Editing a nanobody against a Saganbacteria nucleotidyltransferase family protein

Our target is a nucleotidyltransferase family protein from Saganbacteria: MIMLWKWKKGEENYYEEIFNELEKNKVDYLLIGGLAVALYGIPRVTGDLDLMLNMEPQNLEKFIKVMKKMGFKPKAPVNPEDLADAKKREDWIKTKNMKVFSFQHPNNSYVLIDVMIDNPLNYQEAAEDKKLISCWGTKIYLIPKKLLIKMKKLAGRQQDLSDIEALLKSEEE

Our starting nanobody, numbered sequentially rather than by an antibody scheme, is: QVQLQESGGGLVQAGGSLRLSCAASGSLSSNNVVGWYRQAPGKQREFVAISGPRSTLSAGSVKGRFTISRDNAKNTVYLQMNSLEPEDTAVYYCNVFKGLVDYWGQGTQVTVSA

This is the structural model for those sequences.
Amino acid sequence: MIMLWKWKKGEENYYEEIFNELEKNKVDYLLIGGLAVALYGIPRVTGDLDLMLNMEPQNLEKFIKVMKKMGFKPKAPVNPEDLADAKKREDWIKTKNMKVFSFQHPNNSYVLIDVMIDNPLNYQEAAEDKKLISCWGTKIYLIPKKLLIKMKKLAGRQQDLSDIEALLKSEEE
Amino acid sequence: QVQLQESGGGLVQAGGSLRLSCAASGSLSSNNVVGWYRQAPGKQREFVAISGPRSTLSAGSVKGRFTISRDNAKNTVYLQMNSLEPEDTAVYYCNVFKGLVDYWGQGTQVTVSA
Repeated sequence: MIMLWKWKKGEENYYEEIFNELEKNKVDYLLIGGLAVALYGIPRVTGDLDLMLNMEPQNLEKFIKVMKKMGFKPKAPVNPEDLADAKKREDWIKTKNMKVFSFQHPNNSYVLIDVMIDNPLNYQEAAEDKKLISCWGTKIYLIPKKLLIKMKKLAGRQQDLSDIEALLKSEEE
Repeated sequence: QVQLQESGGGLVQAGGSLRLSCAASGSLSSNNVVGWYRQAPGKQREFVAISGPRSTLSAGSVKGRFTISRDNAKNTVYLQMNSLEPEDTAVYYCNVFKGLVDYWGQGTQVTVSA
């Protein structure tokens, strides 16, 4: 399972480096989306990192520091610090129906780092039962499986329903 | 708060058909996710079918035989079960996901005799 999303030969291991930096800087996050499904043992091809962050200002500052250190830049024409500005996030949600704030690396665009900014789930409640995985010499924090299922229900696309079926079967273990 | 009441279960011979209904006490919209699950004696509850905002899916074991549908105007969810097999014997539960909460019915027994 883990081998299905290892980097291609000749490319850096983005996941390992990103999670190492998040851990080193004590960024408070939950991994969600397709990679979270894969780490629950369900075969998936995925390139993006989808994150749910603690949206407290000091945590966002830590996250932004990591993004800047690693050379990631906002996909939109804004400053990285704008992610930490609650009024700007509110404006993007209301005027542009923006659900995620994306970072990309100019030299390697295989991985987008998507941060949810319009999320109906409460971060503190979601983090109470977060799943810790030790991988690549670092810790990776996953959203609880039951909440991942809820997120998939909200999205409701065909792949999301397929993910729900697979996640429900893995609960039987 | 949504309350769910299943009906339409019973005893049926293999090869037969049943239609389960689930009446919801609150309003349903196309954004609500609805589903059917079942639990056979001694087994854990398993997924049968789900209807999301844009698509539906039936479990592989019932694909082609069971069809989920809904009538939002009547706040009712249906499960059409055709070509029933003894292995389909279980208590069938209706599920509605609304407001980030899963609501469950009390279940209706379906028994398929050889």

Every structure and outcome here is a computed prediction, and none has been tested by experiment.

The first mutant changes N to S at position 95 and F to L at position 97, both in the binder's CDR3. Here is the call: predicted binding is far down. Originally, N95 grazes the target's K153, and F97 lies against its K150, K153 and L154. The mutant cannot be placed reliably on the target, so we have no new contacts to read, and we keep the starting design.

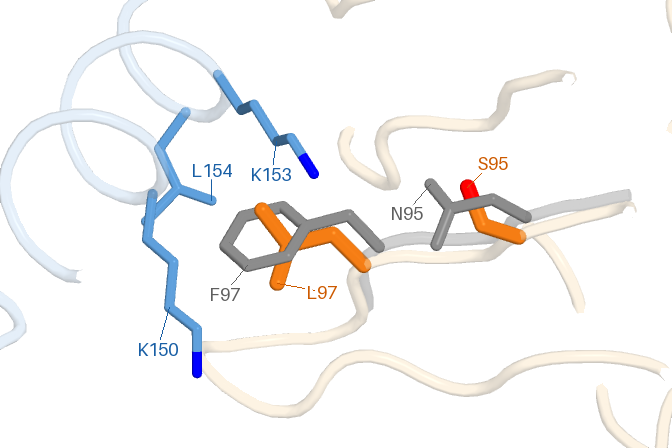
N to S at position 95 and F to L at position 97, with old side chains gray, new ones orange, and target K150, K153 and L154 blue. Dashes in these pictures mark polar contacts in a single prediction; the text counts only contacts that most of the models share.

Now take F to L at position 97 alone, versus the best design so far: predicted weaker. Leucine reaches the same target residues, but probably covers their hydrocarbon portions less well than a broad ring does. Elsewhere some contacts form, while binder Y37 leaves target L168 and binder L100 leaves target L154. This milder setback suggests that the edit at 95 adds to the harm in the previous pair.

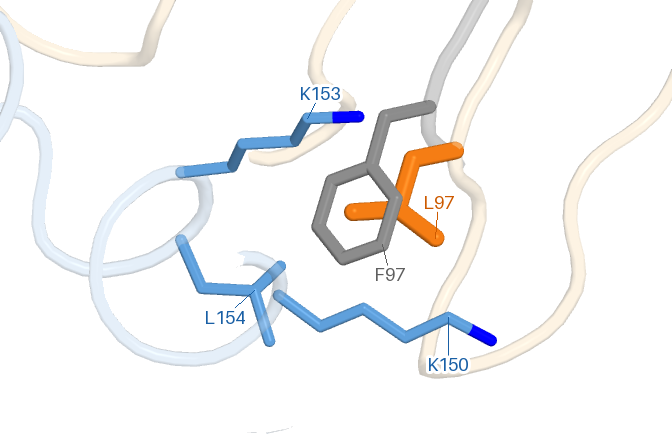
F to L at position 97, beside target K150, K153 and L154.

With P to S at position 53, in CDR2, the binder is predicted to hold the target about as firmly. Proline skims the target's K153 and G156, and serine skims A155 and G156. One faint contact replaces another, and proline stays.

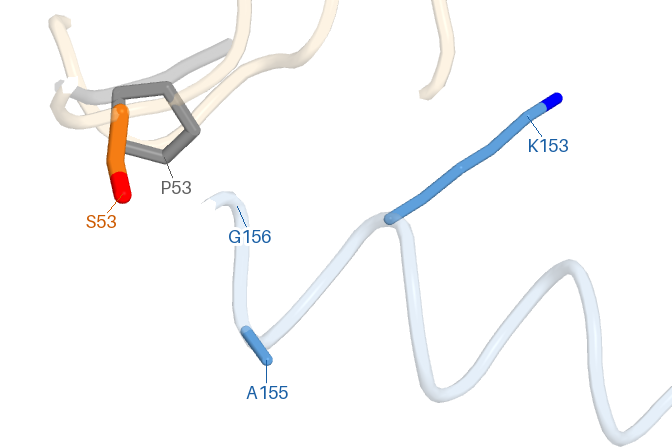
P to S at position 53, beside target K153, A155 and G156.

Here is the call for R to H at position 54 with F to V at position 97: predicted binding is sharply down. Binder R54 starts with a hydrogen bond to the backbone of target A155, and the mutant has no dependable placement. Valine may be too short to replace the ring at 97, though we cannot separate the edits.

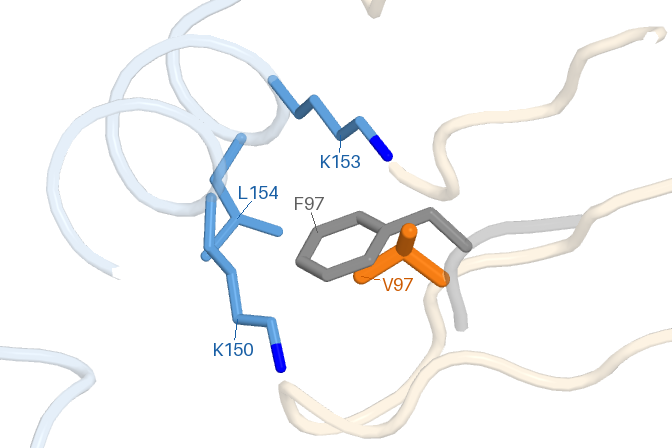
F to V at position 97, beside target K150, K153 and L154.

L to Q at position 100, in CDR3, versus the best design so far: predicted much weaker. Leucine nestles against the target's P120, L121 and L154, while its backbone hydrogen bonds to K150. The mutant's arrangement is uncertain, but a polar amide likely suits that greasy patch poorly.

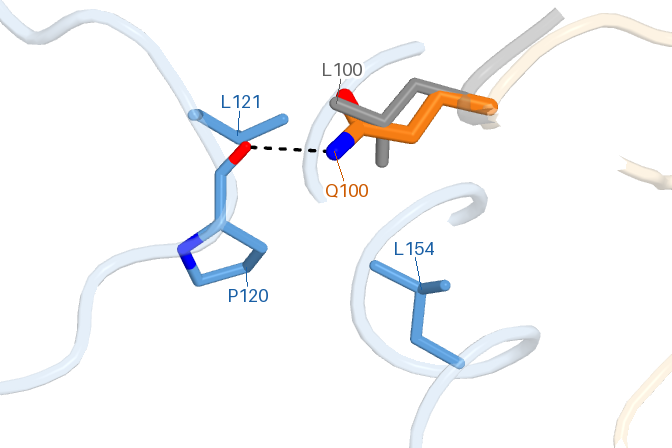
L to Q at position 100, beside target P120, L121 and L154.

With S to N at position 55 and L to S at position 57, both in CDR2, the binder is expected to hold less firmly. N55 still rests against target Q158 but lacks serine's hydrogen bond to the G156 backbone. The short S57 keeps target L161 and loses E165. Either loss could matter.

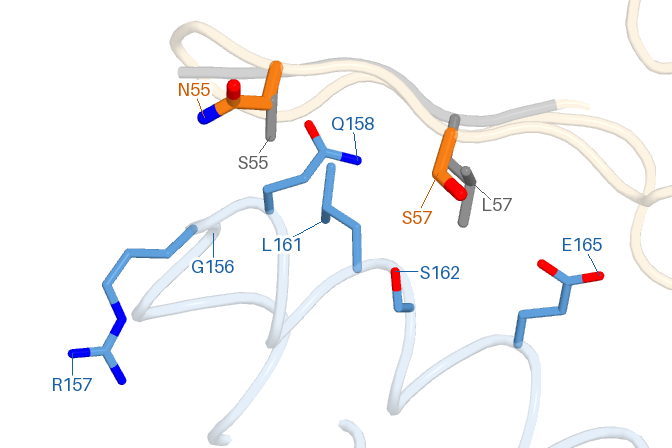
S to N at position 55 and L to S at position 57, beside target G156, Q158, L161 and E165.

The call for L to A at position 57 with D to Y at position 102: predicted binding is far down. No trustworthy complex emerges. Alanine trims the side chain that meets target L161 and E165, and tyrosine removes the charge that forms a salt bridge with target K153, so both are plausible causes.

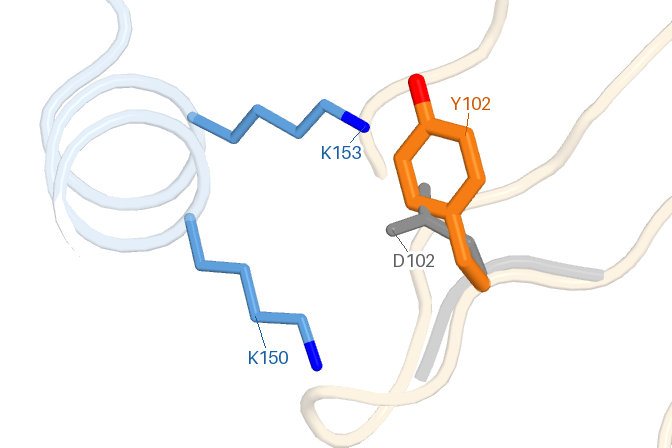
D to Y at position 102, overlaid on the earlier design's pose beside target K150 and K153.

R to G at position 54 versus the best design so far, still our starting sequence: predicted stronger. The hydrogen bond to target A155 goes, and glycine makes no lasting contact, but neighboring P53 now settles against target G156. Perhaps glycine's flexibility lets CDR2 sit more comfortably. We carry this edit forward.

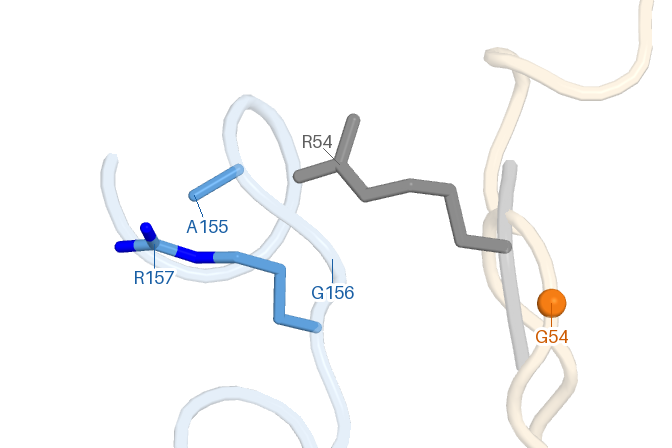
R to G at position 54, beside target A155, G156 and R157.

With P to S at position 53 and S to G at position 55, the binder is predicted to hold more firmly. Where proline simply leans on target G156, S53 hydrogen bonds to the A155 backbone, and the backbones of binder S53 and G54 both bond to that of G156. Position 55 gives up a hydrogen bond to target Q158 and now only brushes Q158 and L161. Since S53 alone is neutral in the starting design, it may need nearby glycines to reach the target's loop. We keep both edits.

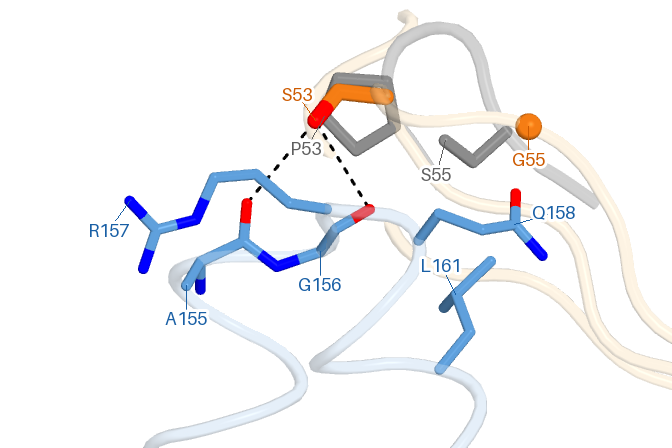
P to S at position 53 and S to G at position 55, beside target A155, G156, Q158 and L161.

Here is the call for V to I at position 33, in CDR1, with G to W at position 52, in CDR2: predicted binding is steeply down. Beforehand, V33 sits against target K153, and G52 lightly touches target G156 and L161. The mutant cannot be positioned with confidence; my inference is that the added bulk does not fit.

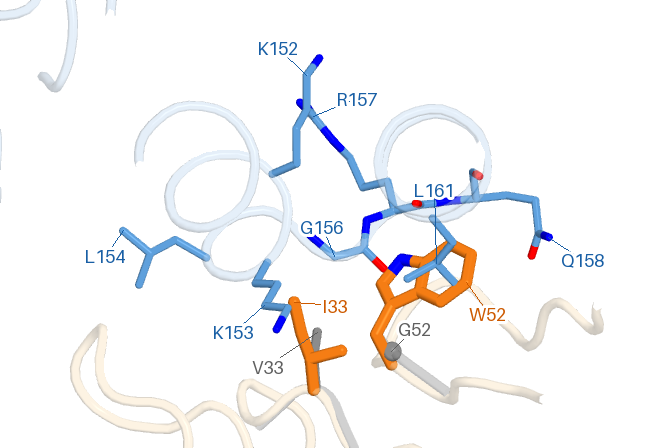
V to I at position 33 and G to W at position 52, overlaid on the earlier design's pose beside target K153, G156 and L161.

V to S at position 33 with L to H at position 57, versus the best design so far: predicted stronger. Serine keeps valine's contact with target K153 and adds a hydrogen bond to its backbone. Histidine keeps target L161 and E165, reaches S162, and hydrogen bonds to E165. Binder I50 loses target I164, but the new polar contacts seem to outweigh that. Both edits go forward, sharing the credit.

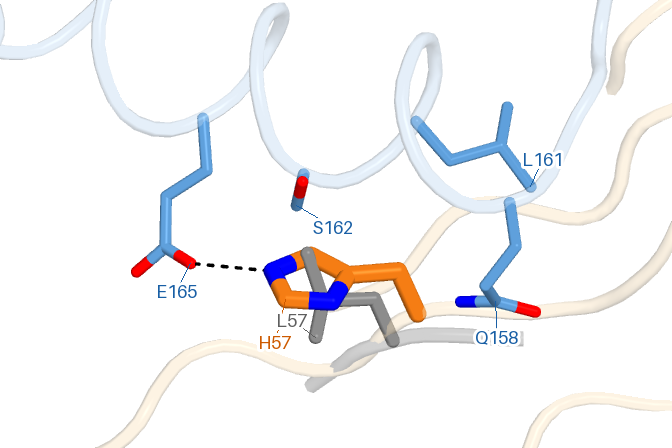
L to H at position 57, beside target Q158, L161, S162 and E165.

With S to R at position 33 and G to P at position 52, the modelled hold is far less firm. No reliable complex shows what becomes of serine's bond to target K153. Arginine might crowd or repel that lysine, and proline might stiffen CDR2 unfavorably.

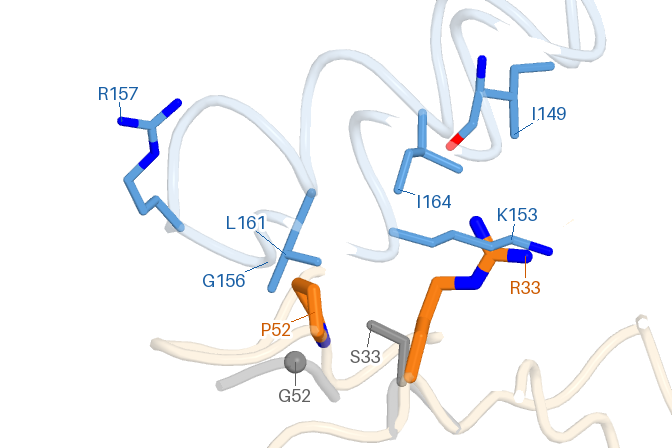
S to R at position 33 and G to P at position 52, overlaid on the earlier design's pose beside target K153, G156 and L161.

The call for G to Y at position 55 with S to R at position 58: predicted binding is far down. Both original CDR2 residues make only glancing contact, G55 with target G156, Q158 and L161, and S58 with target E165. The mutant's placement is unresolved, so contacts do not explain the drop.

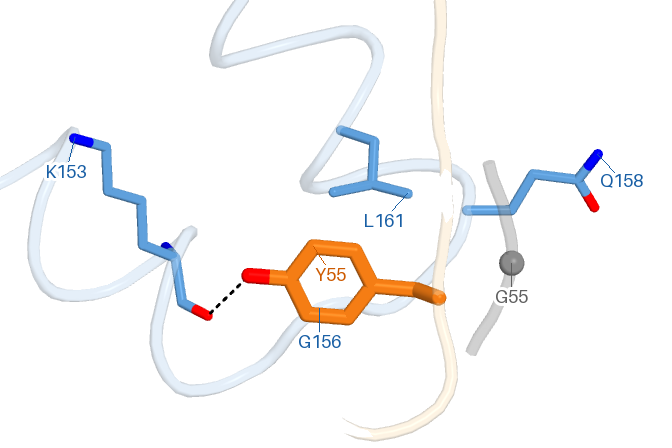
G to Y at position 55, beside target G156, Q158 and L161.

F to Y at position 97 versus the best design so far: predicted weaker. The ring still covers target K150, K153 and L154, but binder L100 loses target L121 and its backbone hydrogen bond to K150. The added hydroxyl may nudge the rest of CDR3 out of place.

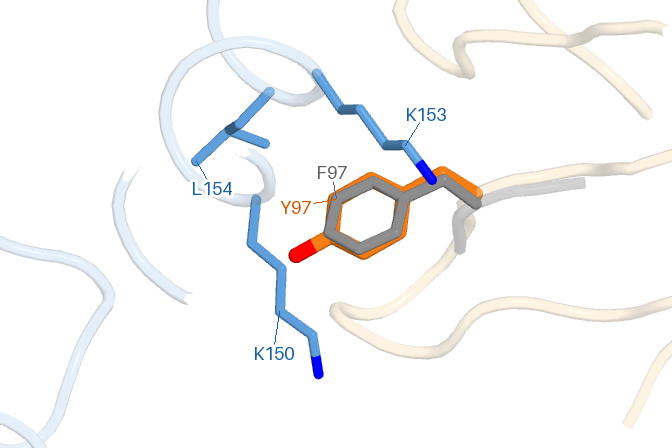
F to Y at position 97, beside target K150, K153 and L154.

With G to N at position 52 and D to E at position 102, the binder is predicted to hold much less firmly. E102 preserves the salt bridge to target K153. N52 goes beyond glycine's faint contacts, bonding to the target backbone at K153 and A155 and pressing against L161. Yet binder S33 no longer rests on K153, and binder S53 and L100 lose their hydrogen bonds to A155 and K150, respectively. The new contacts may come at the expense of better ones.

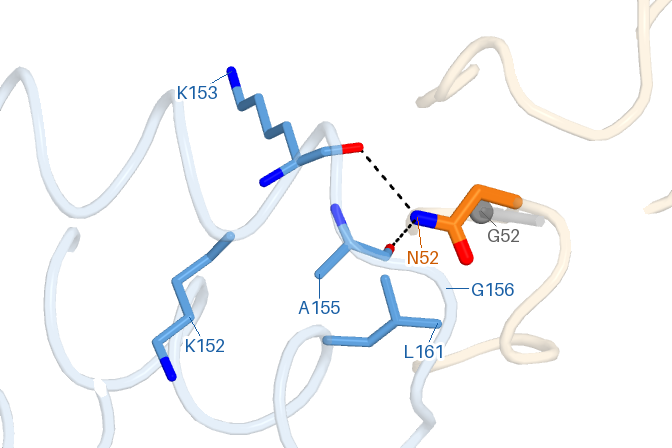
G to N at position 52, beside target K153, A155, G156 and L161.

The best design overall carries the new residues S33, S53, G54, G55 and H57, and is predicted to bind far better than the start, with a confidently modelled interface: QVQLQESGGGLVQAGGSLRLSCAASGSLSSNNSVGWYRQAPGKQREFVAISGSGGTHSAGSVKGRFTISRDNAKNTVYLQMNSLEPEDTAVYYCNVFKGLVDYWGQGTQVTVSA

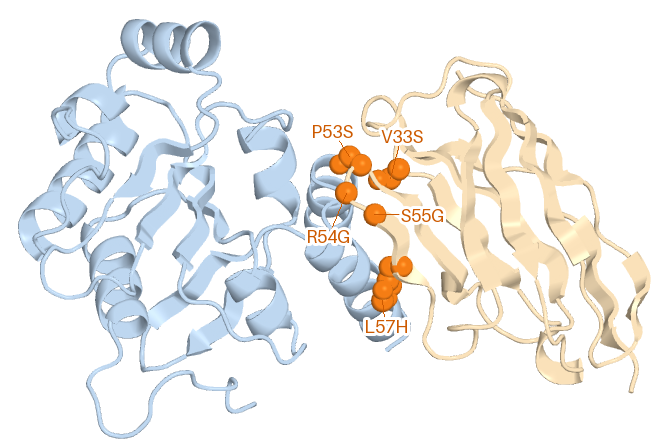
The final complex, with the target pale blue, the binder pale orange, and side chains that differ from the start as orange spheres.

So what does this target want? Around its K150, K153 and L154, the predictions favor a binder with phenylalanine at 97, hydrophobic leucine at 100 reaching to target L121, and aspartate at 102 pairing with target K153. Against the target's loop from A155 to Q158, they favor a small, flexible serine, glycine, glycine stretch at binder positions 53 to 55, with S53, G54 and the T56 backbone supplying hydrogen bonds. They also favor serine at 33 together with histidine at 57, which combine close contact with hydrogen bonds to target K153 and E165. The binder's Y37 and F47 cover target L168, and its I50 meets K153 and L161, though these positions remain untested.

The predictions argue against leucine or tyrosine at 97 and glutamine at 100. More tentatively, since these edits come in pairs, they discourage replacing the binder's G52 or N95, shrinking position 57, or adding bulk at 33, 55 or 58. Above all, they favor new contacts that leave CDR2 and CDR3 well seated on the target.